The target is a DUF192 domain-containing protein from Gammaproteobacteria. Its binding site combines an arginine-rich helix with loops and strands bearing methionines and aromatic residues.

Target sequence: MKKPSQISAHKSLKFFLISSLFFPATAFTEPKIINLKSILPNIEVADNFSSRRRGLMFRSSLQPNTGMLFVWEDYTPRCMWMKNTKIPLSIAFMSKEKEILEIYDMVPMSEASTCSKNKSAFALEVNKGWFKEHNISIGHIIDF

The starting design is a 63-residue minibinder: VFLEDELMTPEGLRELLRDLREQYGSARFRILELRRDPRGRVVFARIRVDGQEYDLEVDEAAR

Folding the sequences together gives this model.
Amino acid sequence: MKKPSQISAHKSLKFFLISSLFFPATAFTEPKIINLKSILPNIEVADNFSSRRRGLMFRSSLQPNTGMLFVWEDYTPRCMWMKNTKIPLSIAFMSKEKEILEIYDMVPMSEASTCSKNKSAFALEVNKGWFKEHNISIGHIIDF
Amino acid sequence: VFLEDELMTPEGLRELLRDLREQYGSARFRILELRRDPRGRVVFARIRVDGQEYDLEVDEAAR
Repeated sequence: MKKPSQISAHKSLKFFLISSLFFPATAFTEPKIINLKSILPNIEVADNFSSRRRGLMFRSSLQPNTGMLFVWEDYTPRCMWMKNTKIPLSIAFMSKEKEILEIYDMVPMSEASTCSKNKSAFALEVNKGWFKEHNISIGHIIDF
Repeated sequence: VFLEDELMTPEGLRELLRDLREQYGSARFRILELRRDPRGRVVFARIRVDGQEYDLEVDEAAR
């Protein structure tokens, strides 16, 4: 004689189970915003064809508290070079929202192109190492 | 730093030379040589800035 099989209910109530093993929720952090004038008070602006093409060419030095801000009206990838540029420079390419997307060091007098991989509306040129010295990196927003 | 995606045209070179003369003045800036194309447009300049020589040239694609 075969014993009948038992029917069991498998309703799981585990969807309300203890969350005591969860770590604290990840806090949202706001992007770091850099007040540019507080650390680079002397900004030269290159906002037209001639000034952008001249850039920092022909100069012997750039004062430690001075930089050049390149401004475009369109939003495309940018290529820069160091032709006729004797100053060792670093460049940051920035989005329309002034977020740093890319940072490069550039070799004096090099005719090699330094091109952004992203579209860029602004670029900031400073003495080589200035971004690192001020703990400025990709993802920071530059308030200028 | 020069923007490579914007070609140096004959007009661009003329503007650059004008701006350099204004920025440095005649004591610090001098044009040593100009070269023109058959249409009379300046396509090359040798300049001196603060005692150093530089060659400026119109991009071949923009001639």

Initially, the binder's N-terminal loop lies against target residues R78 to W81, its first helix meets target S50 and R54, and hydrophobic side chains gather around target F58. All structures and binding effects here come from computation rather than experiment. Each mutant is compared with the parent, the best design so far.

## D5T

What does threonine do in place of the binder's D5, a loop residue with no consistent target contact? Predicted affinity is lower. The mutant cannot be placed reliably on the target, so contacts offer no explanation.

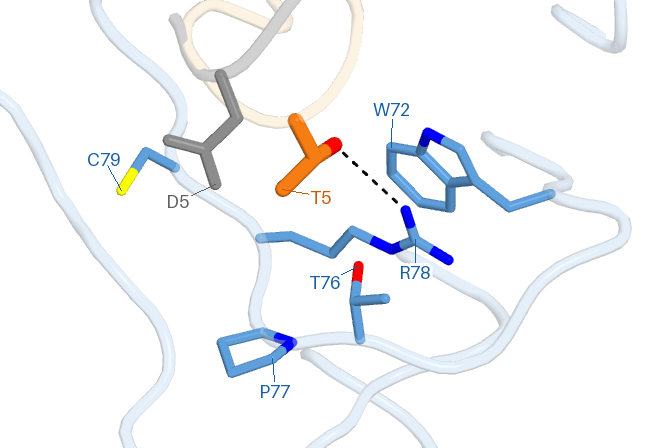
D5T near target W72, R78 and C79, with the old side chain gray, the new one orange and target residues blue. Each close-up shows one of several predicted models, with close polar atoms joined by dashes; the text follows the consensus of the predictions, so the two can differ.

## F2A and E4R

In the same loop, F2 rests on target W81, while E4 has no regular partner. What if F2A removes the ring and E4R reverses the charge? Predicted affinity is higher, and this mutant becomes the parent. A2 forms a backbone hydrogen bond with target C79, which R4 just grazes. The loop may fit more closely, though neither substitution can be credited alone.

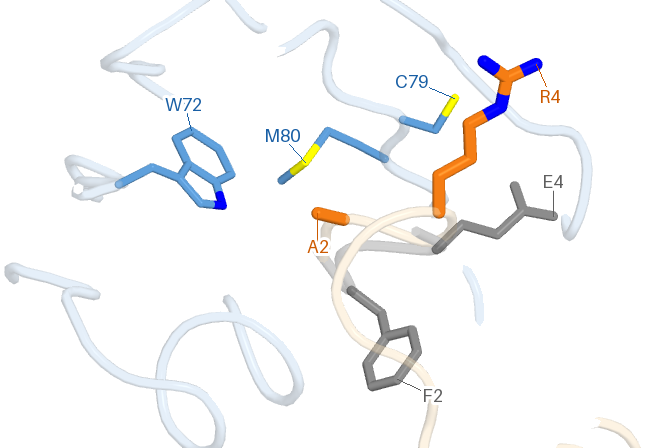
F2A and E4R near target W72, C79 and M80, with the old binder overlaid on the new pose.

## V1I and L20P

The binder's V1 now touches target R53 and W81, and its helical L20 touches target R54 and F58. How do V1I and L20P fare together? Predicted affinity is far lower, with no dependable bound structure. Proline probably disrupts the helix, but its effect is not separated from that of V1I.

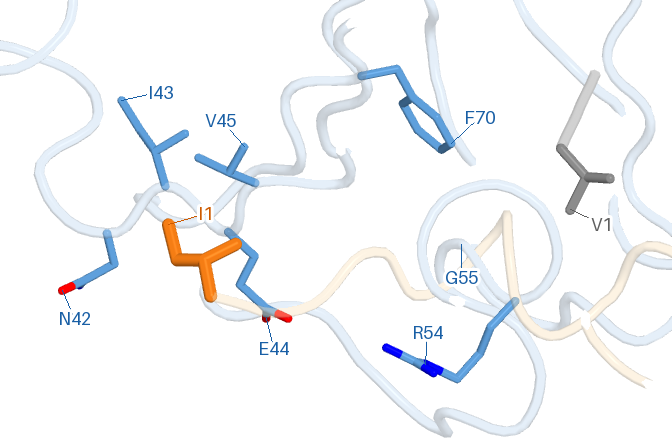
V1I overlaid on the earlier design's pose, near target E44, R54 and F70.

## L3A

What happens when L3A trims a loop residue that leans on target W81 and bonds to the backbone of target C79? The mutant has higher predicted affinity and is carried forward. A3 bonds to the backbone of target R52 and touches M80, while binder V1 gains a backbone bond to target L56. A smaller side chain seems to let the loop settle into a new alignment.

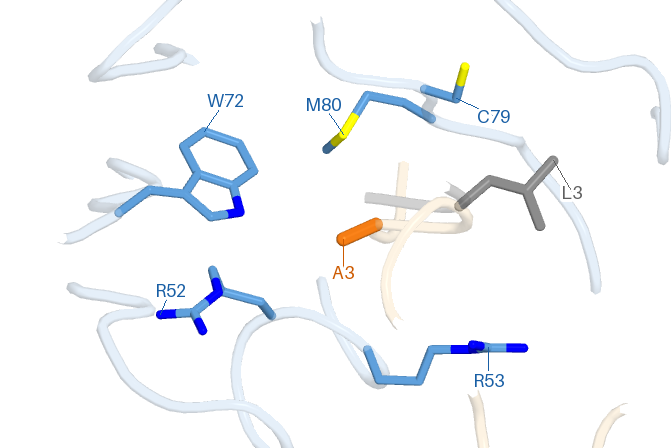
L3A near target R52, C79 and M80, with the old binder overlaid on the new pose.

## R4E

The binder's R4 now lies against target M80 and W81, hydrogen bonding to S113 and the backbones of C79 and E111. What does reverting it with R4E do? Predicted affinity drops. Glutamate keeps most of these contacts but loses the bond to target E111, whose backbone likely suits arginine's long, hydrogen-donating side chain.

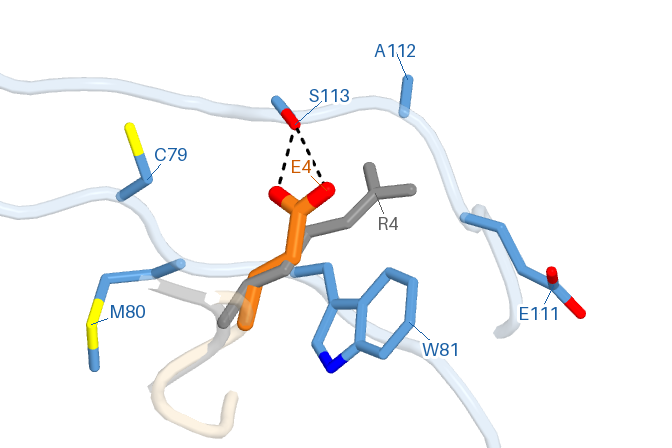
R4E beside target M80, W81, E111 and S113.

## L7P

Does L7P matter, given that this loop leucine only brushes target F49? Predicted affinity rises, giving a new parent. P7 itself only grazes target R53, but contacts shift elsewhere, with binder R4 settling against target C79 and binder L16 against target F58. Proline may help by restricting the loop's shape.

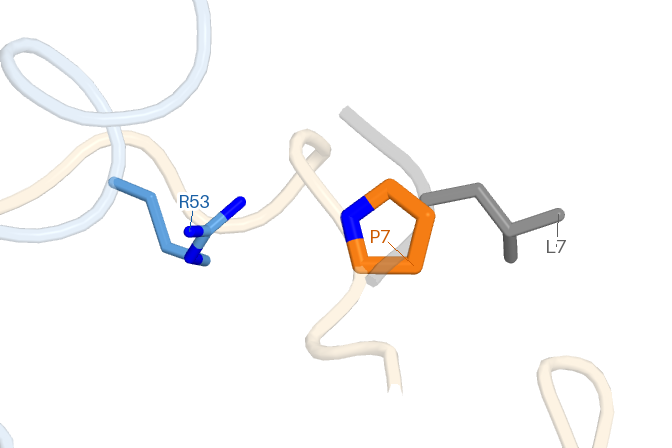
L7P beside target R53.

## M8L

The binder's loop residue M8 rests against target R53. Can a branched side chain do the same job in M8L? Here predicted affinity is lower. Leucine still touches target R53, so the contacts leave the difference unexplained.

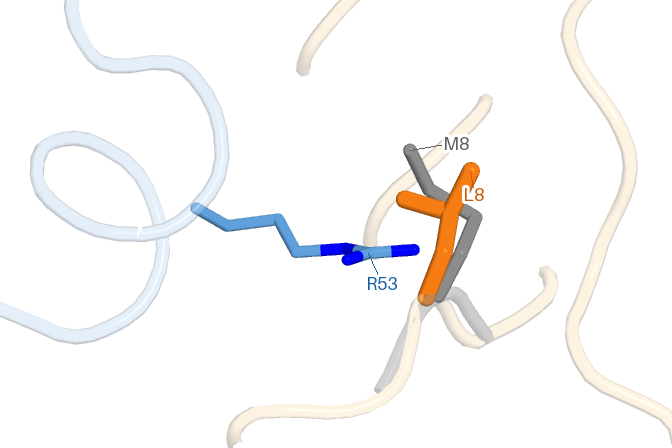
M8L beside target R53.

## Q23K

On the binder's helix, Q23 hydrogen bonds to target R54. What follows when Q23K adds a positive charge? Predicted affinity is about the same, and the parent stays. K23 touches target R54 but sits near the like charges of R54 and R59. A new salt bridge from binder D5 to target R78 may compensate.

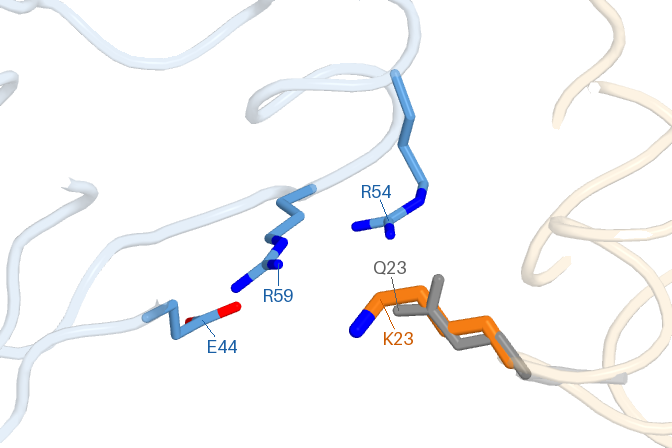
Q23K near target E44, R54 and R59, with the old binder overlaid on the new pose.

## R4E and Q23L

What if R4E and Q23L together replace the side chains that hydrogen bond to target E111 and R54, respectively? The pair lowers predicted affinity. L23 touches target R54 without a hydrogen bond, and E4 again misses target E111. This agrees with R4E alone, leaving leucine's contribution uncertain.

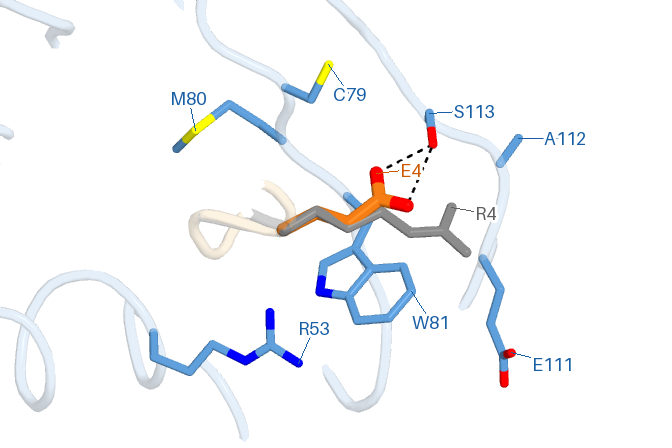
R4E among target R53, C79, W81 and E111.

## A2V

The binder's A2 touches target M57 and pairs with the backbone of W81. How does the loop respond to the extra bulk of A2V? Predicted affinity falls sharply. V2 bonds to target R52 instead and contacts F70, W72 and M80, while binder V1 and R4 lose their bonds to target L56 and E111. The branched side chain appears to push the loop out of alignment.

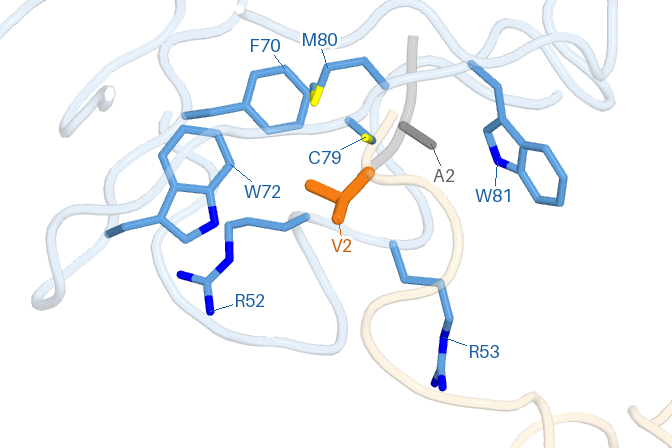
A2V among target R52, F70, W72 and M80.

## Y24W

The binder's helical Y24 skims target R54, F58 and R59. What does the larger ring of Y24W bring? Predicted affinity is lower, although W24 makes fuller contact with target F58 and R59. Losses elsewhere, including binder L16 against target F58, may outweigh that gain.

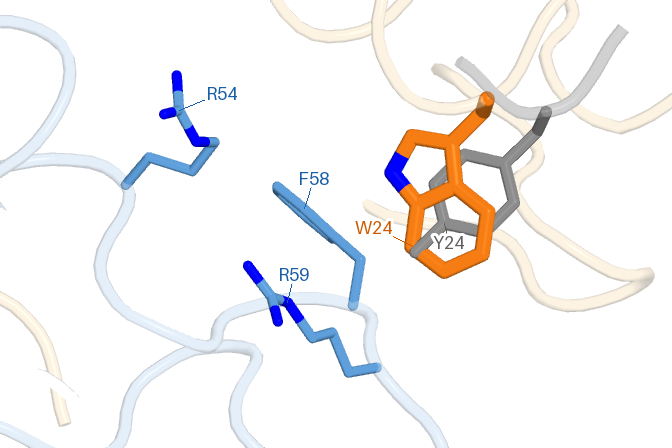
Y24W beside target R54, F58 and R59.

## R4Y

Can an aromatic ring, through R4Y, stand in for the arginine that spans target C79 to W81 and reaches E111 and S113? The result is far lower predicted affinity. Y4 keeps the packing but loses the hydrogen bonds to target E111 and S113. As with glutamate, covering this surface seems insufficient without arginine's polar tip.

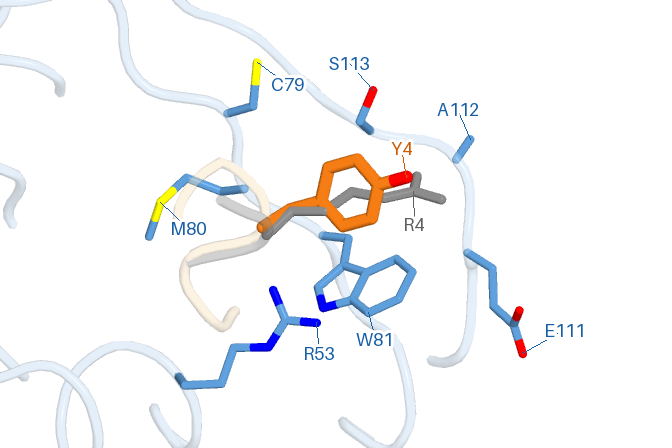
R4Y beside target M80, W81, E111 and S113.

## V1A, M8L and Q23K

The binder's V1 nestles among target F70, M80, M82, M106 and E125, while its M8 and Q23 meet target R53 and R54. What comes of combining V1A, M8L and Q23K? Predicted affinity is higher, and all three enter the parent.

A1 keeps the backbone bonds to target L56 and E125, L8 touches target F49 and R53, and K23 lies against target R54. Binder D5 also gains a salt bridge to target R78. Since M8L alone lowers predicted affinity and Q23K is neutral, an easier fit for alanine is plausible. V1A is not tested alone, however, and the substitutions may depend on one another.

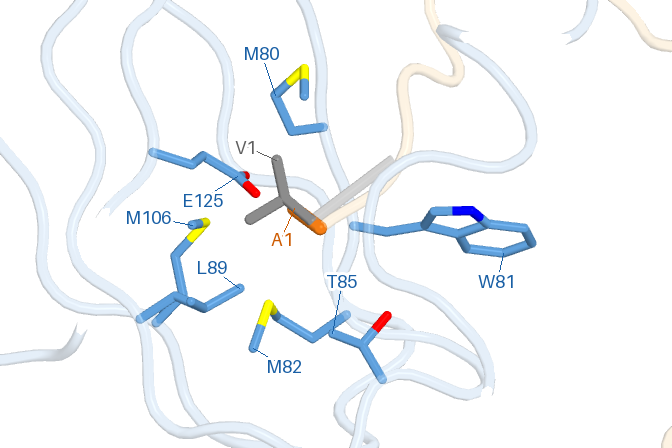
V1A among target M80, M82, M106 and E125.

## D55Y

On the binder's third strand, D55 scarcely reaches target K83 and N84. Does D55Y make a difference? Predicted affinity hardly moves, so aspartate stays. Tyrosine rests on target K83, but this contact apparently adds little.

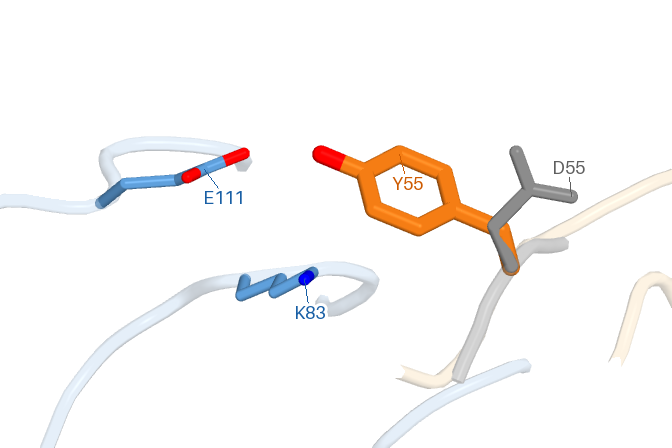
D55Y near target K83 and E111.

## L16E and D19E

In the binder's helix, L16 touches target R54, while D19 touches target S50 and forms a salt bridge with R54. How do L16E and D19E suit this basic patch? Predicted affinity is much lower. Both glutamates form salt bridges, yet binder A3 loses contact with target M80, and binder D5 its backbone bond to target C79. Losing a hydrophobic side chain and disturbing the loop may cost more than charge pairing returns, though the two substitutions' effects cannot be separated.

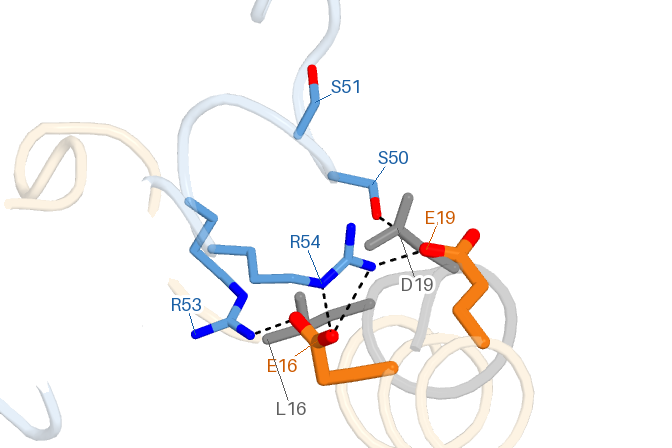
L16E and D19E beside target S50, R53 and R54.

## D55E

What if D55E lengthens the acidic side chain that grazes target K83 and N84? Predicted affinity is essentially unchanged, and the parent is retained. Glutamate makes the same faint contacts, suggesting a tolerant position.

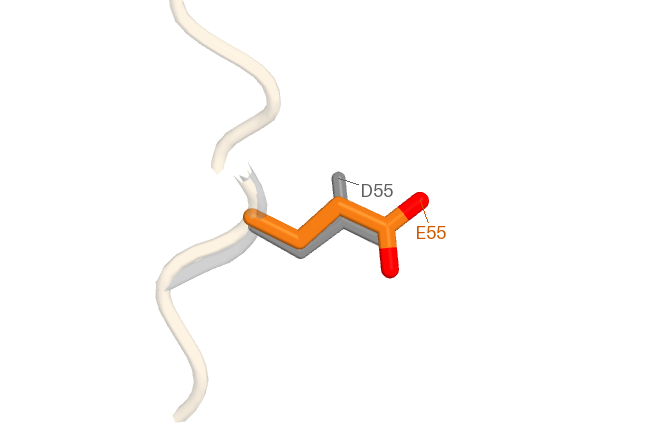
D55E, with no target residue close enough to be drawn.

## E6D

The binder's loop residue E6 lies against target F49, and its backbone bonds to target R53. What does shortening it with E6D do? Predicted affinity declines. D6 has no lasting target contact despite its identical charge, so reach probably matters here.

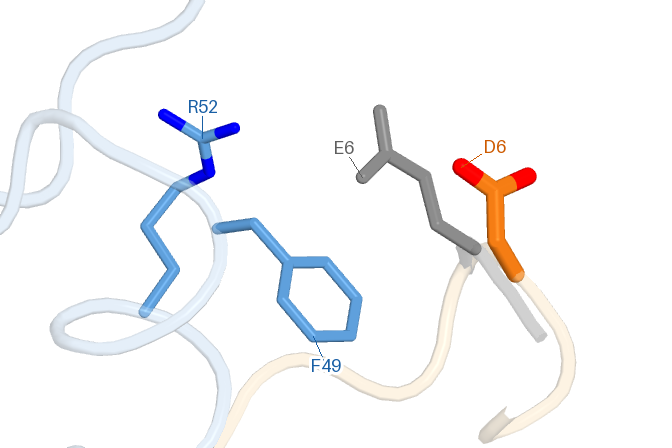
E6D near target F49 and R52.

## What this target wants

The best design carries V1A, F2A, L3A, E4R, L7P, M8L and Q23K. It has a confidently modelled interface and far higher predicted affinity than the start.

Its sequence is: AAARDEPLTPEGLRELLRDLREKYGSARFRILELRRDPRGRVVFARIRVDGQEYDLEVDEAAR

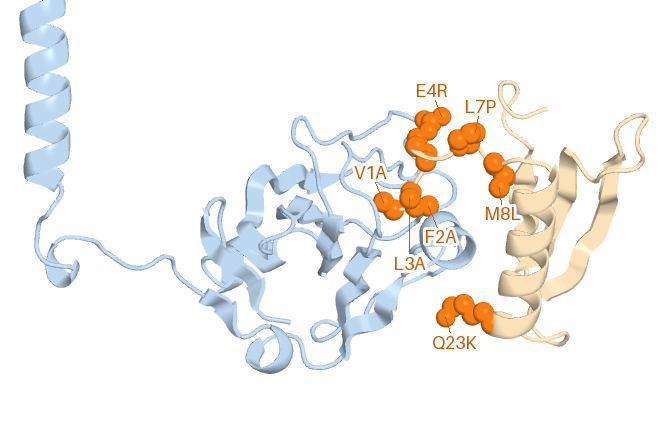
The final complex, with the target pale blue, the binder pale orange and side chains that differ from the start as orange spheres.

The predictions favor an N-terminal loop that binds largely through its backbone. Alanines at binder positions 1 to 3 accommodate hydrogen bonds to target L56, E125, W81 and R52. Position 4 prefers arginine, which reaches target E111 and S113. Aspartate at 5 pairs with target R78, glutamate at 6 reaches target F49, and proline suits position 7. Leucine at 8 and lysine at 23 are favored only as tested together with A1.

Beyond the loop, the favored design keeps binder L16 and D19 against target R54, and binder L20, I47, V49 and Y54 as a hydrophobic cluster around target F58. Binder position 55 tolerates both replacements tried. The predictions argue against valine at 2, glutamate or tyrosine at 4, threonine at 5, a shorter acid at 6 and tryptophan at 24. From combined substitutions only, they also caution against proline at 20 and glutamates at 16 and 19.